Biochemist: How does an antibody grip a surface made largely of strands, where acidic and basic side chains lie among serines and a few hydrophobic residues? Polar groups must give up water to enter an interface, and they need something in return. Our target is an SHSP domain-containing protein from Acidobacteriota.

The target sequence is: MPVNRRLRPSQRLWCPAADVYRTNDGWIVKVDLAGVNAEDIEVSLSDRTLVISGVRRDASCGEGVTTYRLEITYSRFEKAIRFPCNIEDAHLARDYRDGLLILHLRRSNTEDCD

The starting antibody Fv is: VH: QVQLQESGPGLVKPSETLSLTCTVSGFSLTTFSTHWVRQAPGKGLEWLGVISPTGRTKYNTPFTSRLTISVDTSKNQFSLKLSSVTAADTAVYYCARENDGYLYHWGQGTLVTVSS VL: EIVLTQSPDFQSVTPKEKVTITCRASQSVKEDLHWYQQKPDQSPKLLIKHVTILNSGIPSRFSGSGSGTDFTLTINSLEAEDAATYYCQQGYSKPFTFGQGTKLEIK

Backbone model:
């Protein structure tokens, strides 16, 4: 795919960085979503997969500017994390602060683990 | 870009089986659980059931003996069959994709009338 | 099964006024309570997810509050386009359940 035709940043899918921790009763997932509004974050749990998706909007510069250097991706984003256990029925606690999404996945059973 | 669309007969005779298909695009049925919800004319929303990417299902209690939800990931379709229908099953039927306990992406709905 | 009871069932409201709709759960659903708007002949539209988080593109006049068993949807300055039926929904446990709906009309 020819990106150099200014096939625009909006055609790129940003994949955020994430850390995953195992706990006694489940998992903690931390996702770096700097610059994303909470209203634009979608989270999905299905079977063994957690998907974090949405859009990062560029609202930092408005009028009368010319670009000099652009390195931040302002686009739709998606992060998929596959777990060794079925997480569909896990209880999910959410905290979003300072551009960091923290998800606590807590399970009451260990069925369907690898 | 995420789209769901219901299809199927709009008229079903009492005691027969209601059969609907939802065709999806913009996401994979191998990744997301999908749901059926219905709404009788002038009434509220009623959750029917869910199917996971691996075919695991959960049905609302009144429907456990009559409802079957299945998925065909190769066709980007999942379906609903409701047996032994009566006039009480007349409703608009919606398919939807789940995001963490809520239903953000819905089909447009299809009216199914159960009538002699 | 978790029963969600909305109040009121129906409300006729003057534009620009504040509207409050309540949803009470028969047991705690923690923060897994969501709000939908539905206009005639349309699919439900997600307004608020997880009690307080506005869905993308939803006007800021909508807000949500509550926790556990008692939840509120607020429209701070009603617009004519807000005439619709509103539903709460719990995603805490299956089967998912909806409130019976609250119909808002504009006077």
């Amino acid at each position: 795919m020819p990106v150099n035709r200014r096939l625009r940043p909006s055609q790129r899918l940003w994949c955020p960085a994430a850390d995953v921790y195992r706990t006694n009763d489940g998992w903690i997932v931390k996702v770096d979503l700097a610059g994303v509004n909470a209203e634009d974050i979608e989270v999905s749990l299905s079977d063994r997969t957690l998907v974090i998706s949405g859009v990062r909007r560029d609202a930092s510069c408005g009028e009368g500017v010319t670009t000099y250097r652009l390195e931040i991706t302002y686009s739709r984003f998606e992060k998929a994390i596959r777990f060794p256990c079925n997480i569909e029925d896990a209880h999910l606690a959410r905290d979003y602060r300072d551009g960091l999404l923290i998800l606590h996945l807590r399970r009451s059973n260990t069925e369907d683990c690898d | 870009q995420v789209q769901l669309q219901e299809s199927g007969p709009g008229l079903v005779k009492p005691s027969e089986t209601l059969s609907l298909t939802c065709t999806v695009s913009g996401f994979s049925l191998t990744t997301f659980s999908t749901h059926w919800v219905r709404q009788a004319p002038g009434k509220g929303l009623e959750w029917l059931g869910v199917i996971s990417p691996t075919g695991r299902t959960k049905y609302n209690t009144p429907f456990t003996s009559r409802l079957t939800i299945s998925v065909d990931t190769s066709k980007n379709q999942f379906s609903l069959k409701l047996s032994s229908v009566t006039a009480a099953d007349t409703a608009v039927y919606y398919c939807a994709r789940e995001n963490d306990g809520y239903l953000y992406h819905w089909g447009q709905g299809t009216l199914v009338t159960v009538s002699s | 099964e978790i029963v969600l009871t909305q109040s009121p069932d129906f409300q006729s409201v003057t534009p620009k006024e504040k509207v409050t709709i309540t949803c009470r759960a028969s047991q705690s659903v923690k923060e897994d309570l969501h709000w939908y708007q539905q206009k005639p002949d349309q699919s439900p539209k997600l307004l608020i997810k997880h009690v307080t988080i506005l869905n993308s593109g939803i006007p800021s006049r909508f807000s949500g509050s509550g926790s556990g068993t008692d939840f509120t949807l607020t429209i701070n300055s009603l617009e004519a386009e807000d005439a619709a039926t509103y539903y709460c929904q719990q995603g805490y446990s299956k089967p998912f359940t909806f409130g019976q709906g609250t119909k808002l009309e504009i006077k």

Structural biologist: All structures and binding effects here are model predictions, so experiments might show something different. HC and LC mark the binder's heavy and light chains, each numbered sequentially rather than by an antibody convention.

Biochemist: What does LC K30E, in CDR-L1, do to the starting design?

Structural biologist: It gives a predicted gain and becomes the running best. The starting Fv cannot be placed reliably on the target, whereas this mutant can, with LC E30 forming a salt bridge to target R106. Reversing the charge plausibly turns repulsion into attraction.

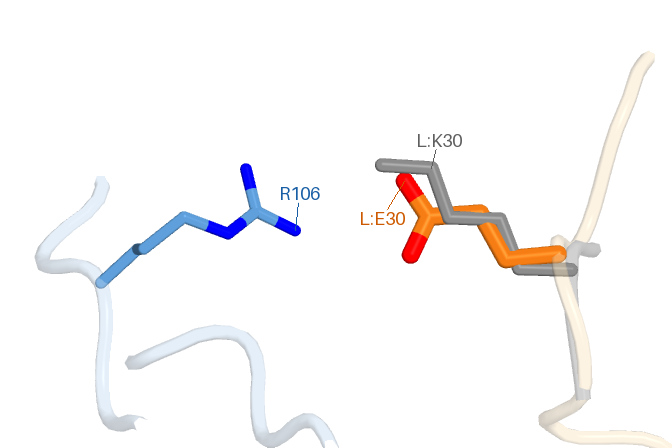
LC K30E near target R106, with the old side chain gray, the new one orange and the target residue blue. Dashes in these pictures mark polar contacts in a single prediction; the text follows the consensus of the predictions, so the two can differ.

Biochemist: With that glutamate kept, what about HC S52K in CDR-H2?

Structural biologist: That mutant is expected to be a far weaker binder. The serine hydrogen-bonds to target D47, and with lysine the binding arrangement becomes uncertain. Although lysine could pair with an aspartate, it may be too long for this spot. Serine stays.

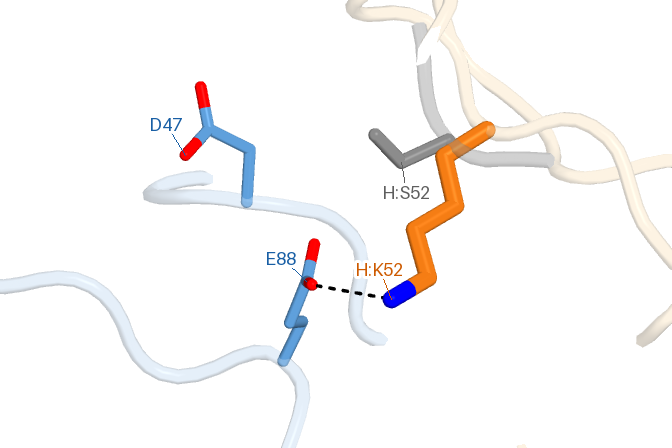
HC S52K with target D47 and E88.

Biochemist: Suppose HC T54H, HC H105I and LC K49Y come together.

Structural biologist: They bring a large predicted loss, and none is kept. In the running best, HC T54 in CDR-H2 lies against target D47 and hydrogen-bonds to it, HC H105 in CDR-H3 grazes target E42, and the framework residue LC K49 hydrogen-bonds to the target backbone at E39 and I41. The mutant has no dependable placement. Losing those bonds could matter, but no single mutation can be blamed.

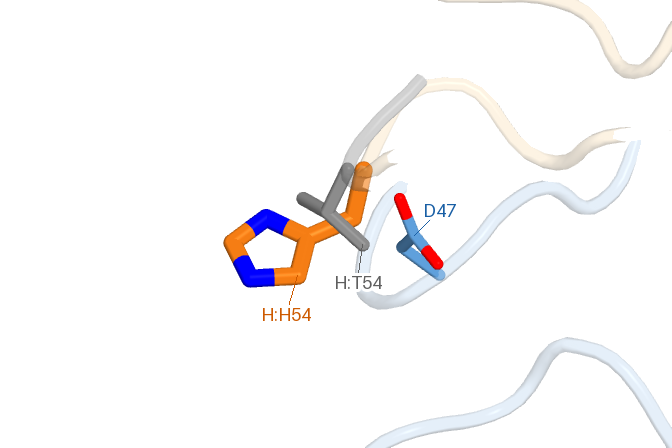
HC T54H near target D47, overlaid on the earlier design's pose.

Biochemist: How does an aromatic ring fare in CDR-L1, with LC E30F?

Structural biologist: It is predicted to destabilize the complex severely. Phenylalanine cannot replace the salt bridge to target R106, and no convincing complex emerges. Since lysine also leaves the placement uncertain, the negative charge is probably what helps. Glutamate remains.

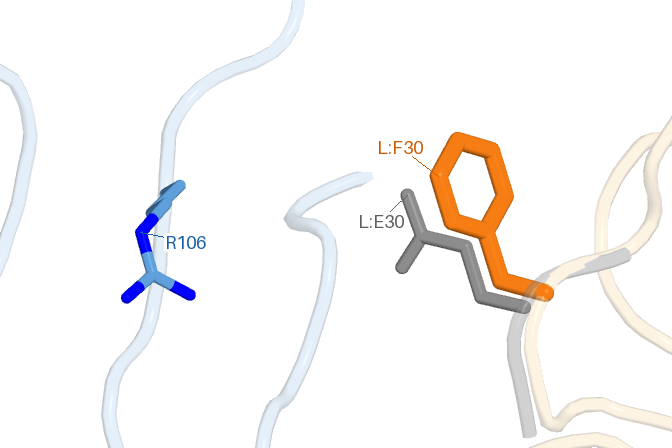
LC E30F beside target R106.

Biochemist: And HC K58R in CDR-H2?

Structural biologist: Predicted binding is essentially unchanged, so the running best keeps lysine. Either residue makes a salt bridge with target D89, which suggests that an ammonium and a guanidinium group serve about equally well here.

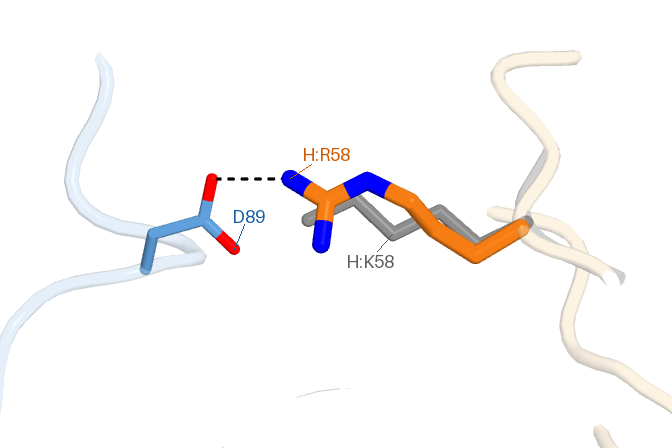
HC K58R with target D89.

Biochemist: What happens with HC N99A in CDR-H3?

Structural biologist: It is computed to be favorable and is carried forward. Asparagine hydrogen-bonds to target E42, while alanine simply rests against it. Elsewhere, HC Y104 loses its contact with target E42, and LC S56 its hydrogen bond to target R57. These contacts do not explain the gain, though a smaller side chain may let the loop settle more comfortably.

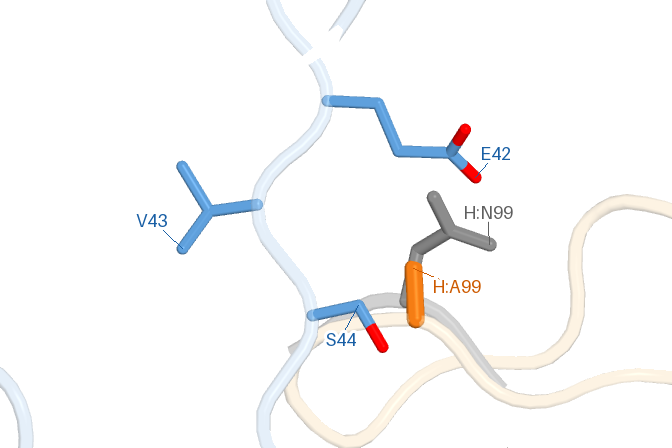
HC N99A alongside target E42, V43 and S44.

Biochemist: On that background, what do HC P53R, HC Y102A and LC Y92R do?

Structural biologist: Together they are computed to be highly unfavorable, and the running best stands. Beforehand, HC P53 in CDR-H2 sits against target S46, HC Y102 in CDR-H3 brushes target E42 and V43, and LC Y92 in CDR-L3 leans on target H91. Afterward, the Fv has no clear position. Replacing these rings may spoil the fit, but their effects cannot be separated here.

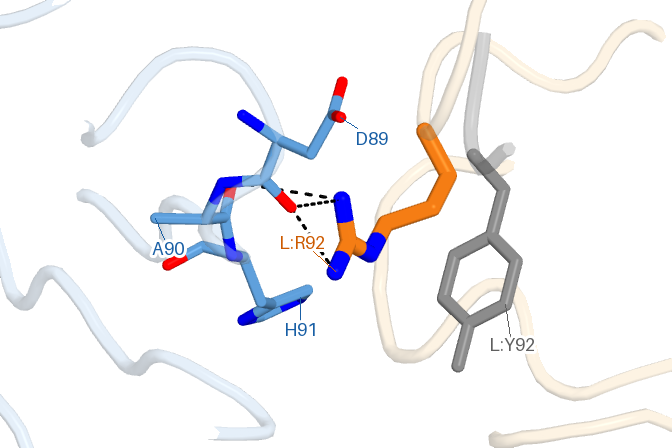
LC Y92R with target D89, A90 and H91.

Biochemist: What if only the proline changes, as in HC P53Q?

Structural biologist: The predicted loss is large, so proline stays. Its contact with target S46 gives way to a complex too uncertain to interpret. Proline is compact and restricts the backbone, and a flexible glutamine may fail to hold CDR-H2 in the same shape.

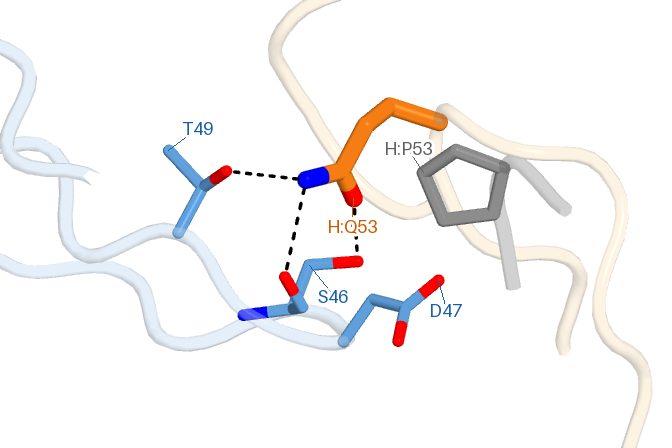
HC P53Q near target S46, D47 and T49.

Biochemist: How about HC A99R with LC E30D and LC Y92S?

Structural biologist: This mutant is expected to bind much more weakly and is set aside. The original residues meet target E42, R106 and H91, respectively, but their replacements cannot be located with confidence. Arginine might crowd the alanine's space, aspartate keeps the charge with less reach, and serine offers less surface than tyrosine. Any of these could contribute.

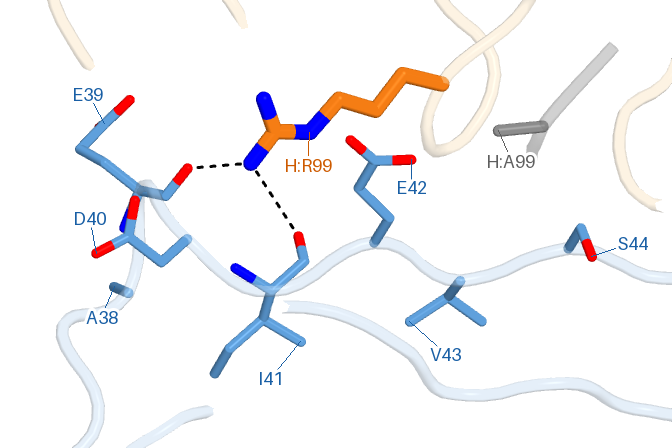
HC A99R with the target stretch from A38 to S44.

Biochemist: What does HC Y102N do on its own?

Structural biologist: It is computed to be unfavorable, and tyrosine is retained. The ring lightly touches target E42 and V43, whereas asparagine makes no lasting contact. The salt bridge between LC D32 and target R94 also disappears, so the tyrosine may help position its neighbors as well as meeting the target itself.

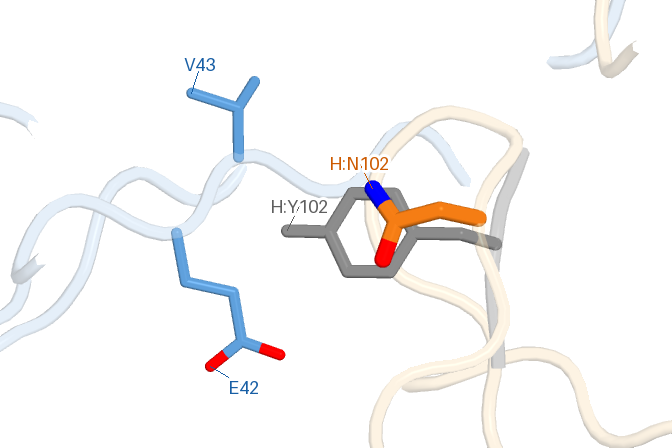
HC Y102N with target E42 and V43.

Biochemist: Take HC S52D, HC A99V and LC S56Y together.

Structural biologist: They are predicted to destabilize the complex greatly, and none carries forward. In the running best, HC S52 hydrogen-bonds to target D47, HC A99 contacts target E42, and LC S56 in CDR-L2 hydrogen-bonds to target D40. The mutant's arrangement is unresolved. An aspartate facing target D47 could be repelled, although added bulk at the other positions is also a candidate.

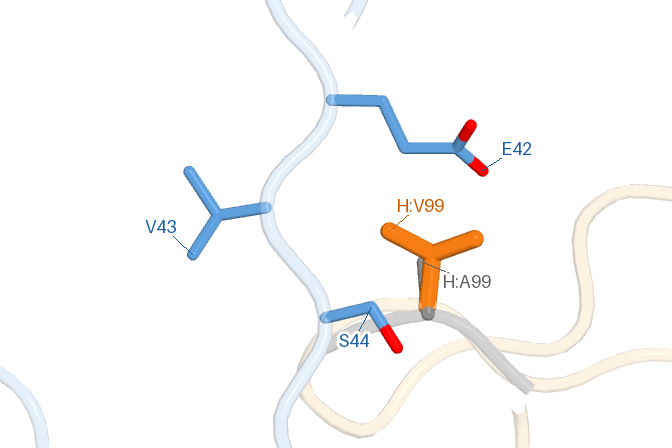
HC A99V near target E42, V43 and S44, overlaid on the earlier design's pose.

Biochemist: And a hydrophobic replacement for the proline, HC P53L?

Structural biologist: That is a large predicted loss, leaving the running best unchanged. Proline rests against target S46, but the leucine mutant has no reliable placement. With both polar glutamine and nonpolar leucine disfavored, proline's shape or backbone constraint probably matters more than its hydrophobicity.

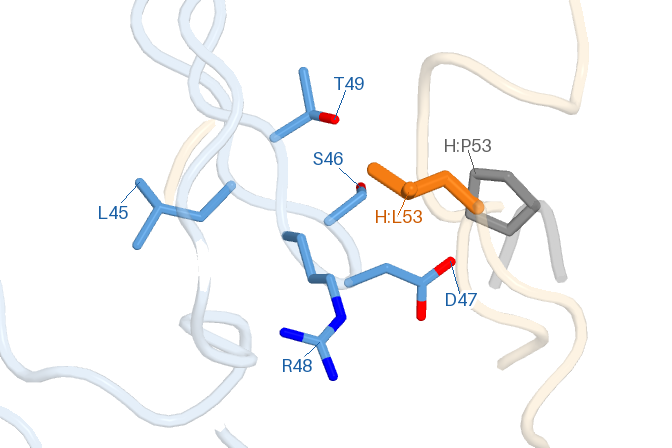
HC P53L with the target stretch from L45 to T49, overlaid on the earlier design's pose.

Biochemist: What about LC N55M in CDR-L2?

Structural biologist: It is predicted to stabilize the complex and becomes the running best. Asparagine has no consistent partner on the target, while methionine just reaches target E39, in a helical segment. Nearby, LC I53 also comes to lie against that glutamate. Methionine's own contact is light, so the benefit may come partly from how the loop sits.

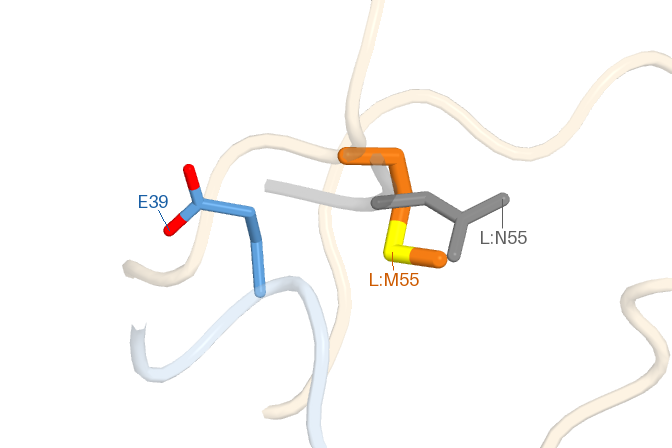
LC N55M beside target E39.

Biochemist: With methionine kept, suppose HC T54S, HC A99S and HC Y104R come together.

Structural biologist: This mutant is expected to be a stronger binder, and all three mutations are kept. Where HC T54 contacts and hydrogen-bonds to target D47, HC S54 bonds to target E88 and, through its backbone, to target S46. HC S99 keeps alanine's contact with target E42 and adds a hydrogen bond to the backbone of target V43. In the same loop, HC R104 grazes target E42, where tyrosine no longer has a steady contact.

Elsewhere, the HC T31 backbone gains a hydrogen bond to target S44, HC S52 gains one to target E88, and HC R56 gains a salt bridge to target D89. Small hydroxyl side chains may allow a better-connected polar network, though no one mutation can take the credit.

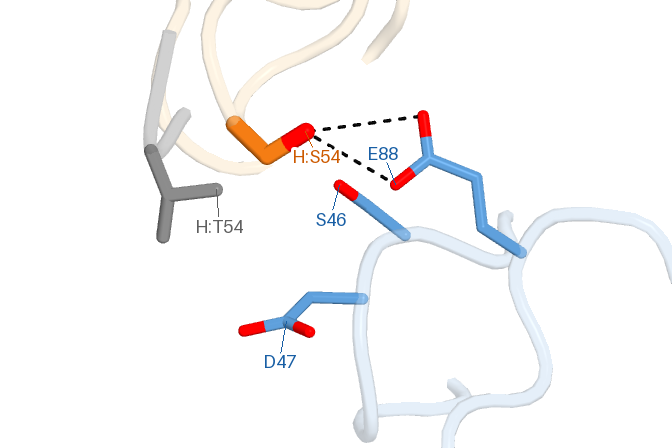
HC T54S with target S46, D47 and E88.

Biochemist: How does HC R56L in CDR-H2 fare?

Structural biologist: It is computed to be about neutral, so arginine stays. Its salt bridges to target E88 and D89 are exchanged for leucine resting against target E88. Those charge pairs may bring little net benefit once the cost of shedding water is paid, or the new contact may compensate.

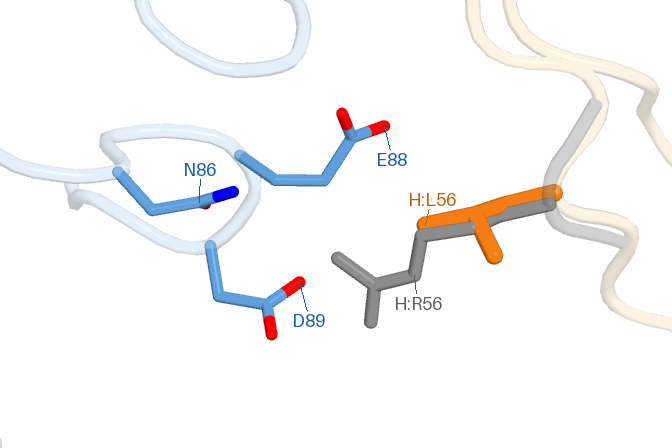
HC R56L near target N86, E88 and D89.

Biochemist: And HC R56V with HC D100L and LC S56G?

Structural biologist: The combination gives a large predicted loss and is not kept. In the running best, HC R56 pairs with target E88 and D89, and LC S56 brushes target E39. HC D100 in CDR-H3 lies against target V43 and R94, making a backbone-to-backbone hydrogen bond with the first and a salt bridge with the second. The mutant cannot be placed reliably. Since leucine is tolerated in place of HC R56, losing the aspartate is a plausible cause, but its effect is not isolated.

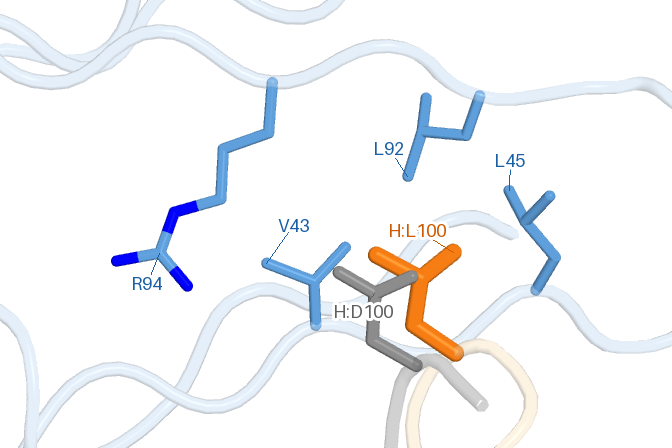
HC D100L with target V43, L45, L92 and R94.

Biochemist: Which design ranks highest overall?

Structural biologist: The one carrying LC K30E and N55M with HC T54S, N99S and Y104R. It is expected to be a far stronger binder than the start, and its interface is predicted with confidence.

Its sequence is: VH: QVQLQESGPGLVKPSETLSLTCTVSGFSLTTFSTHWVRQAPGKGLEWLGVISPSGRTKYNTPFTSRLTISVDTSKNQFSLKLSSVTAADTAVYYCARESDGYLRHWGQGTLVTVSS VL: EIVLTQSPDFQSVTPKEKVTITCRASQSVEEDLHWYQQKPDQSPKLLIKHVTILMSGIPSRFSGSGSGTDFTLTINSLEAEDAATYYCQQGYSKPFTFGQGTKLEIK

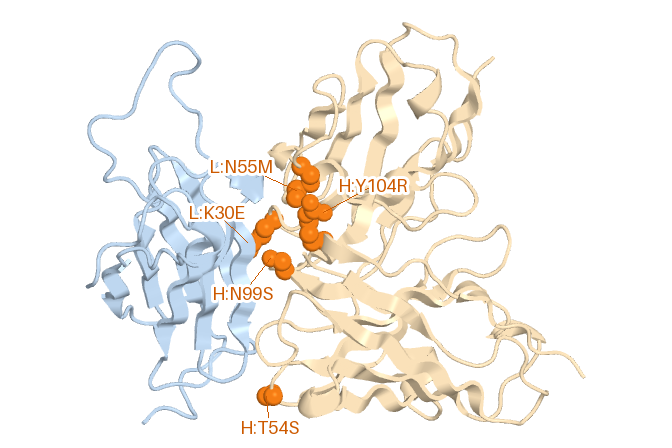
The whole final complex, with the target pale blue, the binder pale orange and side chains that differ from the start as orange spheres.

Biochemist: What, then, does this target want from a binder?

Structural biologist: The predictions favor acidic partners for its arginines: LC E30 for target R106, and HC D100 and LC D32 for target R94. Along the target strand, HC R97 pairs with target E42, while HC S99, HC D100, HC Y102 and LC K49 hydrogen-bond to the target backbone. HC position 99 appears to suit a small residue, alanine or serine.

In CDR-H2, they favor proline at HC position 53 against target S46, flanked by serines that bond to target E88. HC T31 and F32 add contacts at target S44, LC Y92 covers target H91, and LC I53, with methionine nearby, meets the target helix at A38 and E39. There is some freedom at HC position 56, which accepts arginine or leucine, and HC position 58, which accepts either lysine or arginine.

The predictions argue against lysine or phenylalanine at LC position 30, lysine at HC position 52, replacing HC P53, or trading the HC Y102 ring for asparagine. Bulk at HC position 99 and the loss of HC D100, LC K49 or LC Y92 also look risky, although that evidence comes only from combined mutations.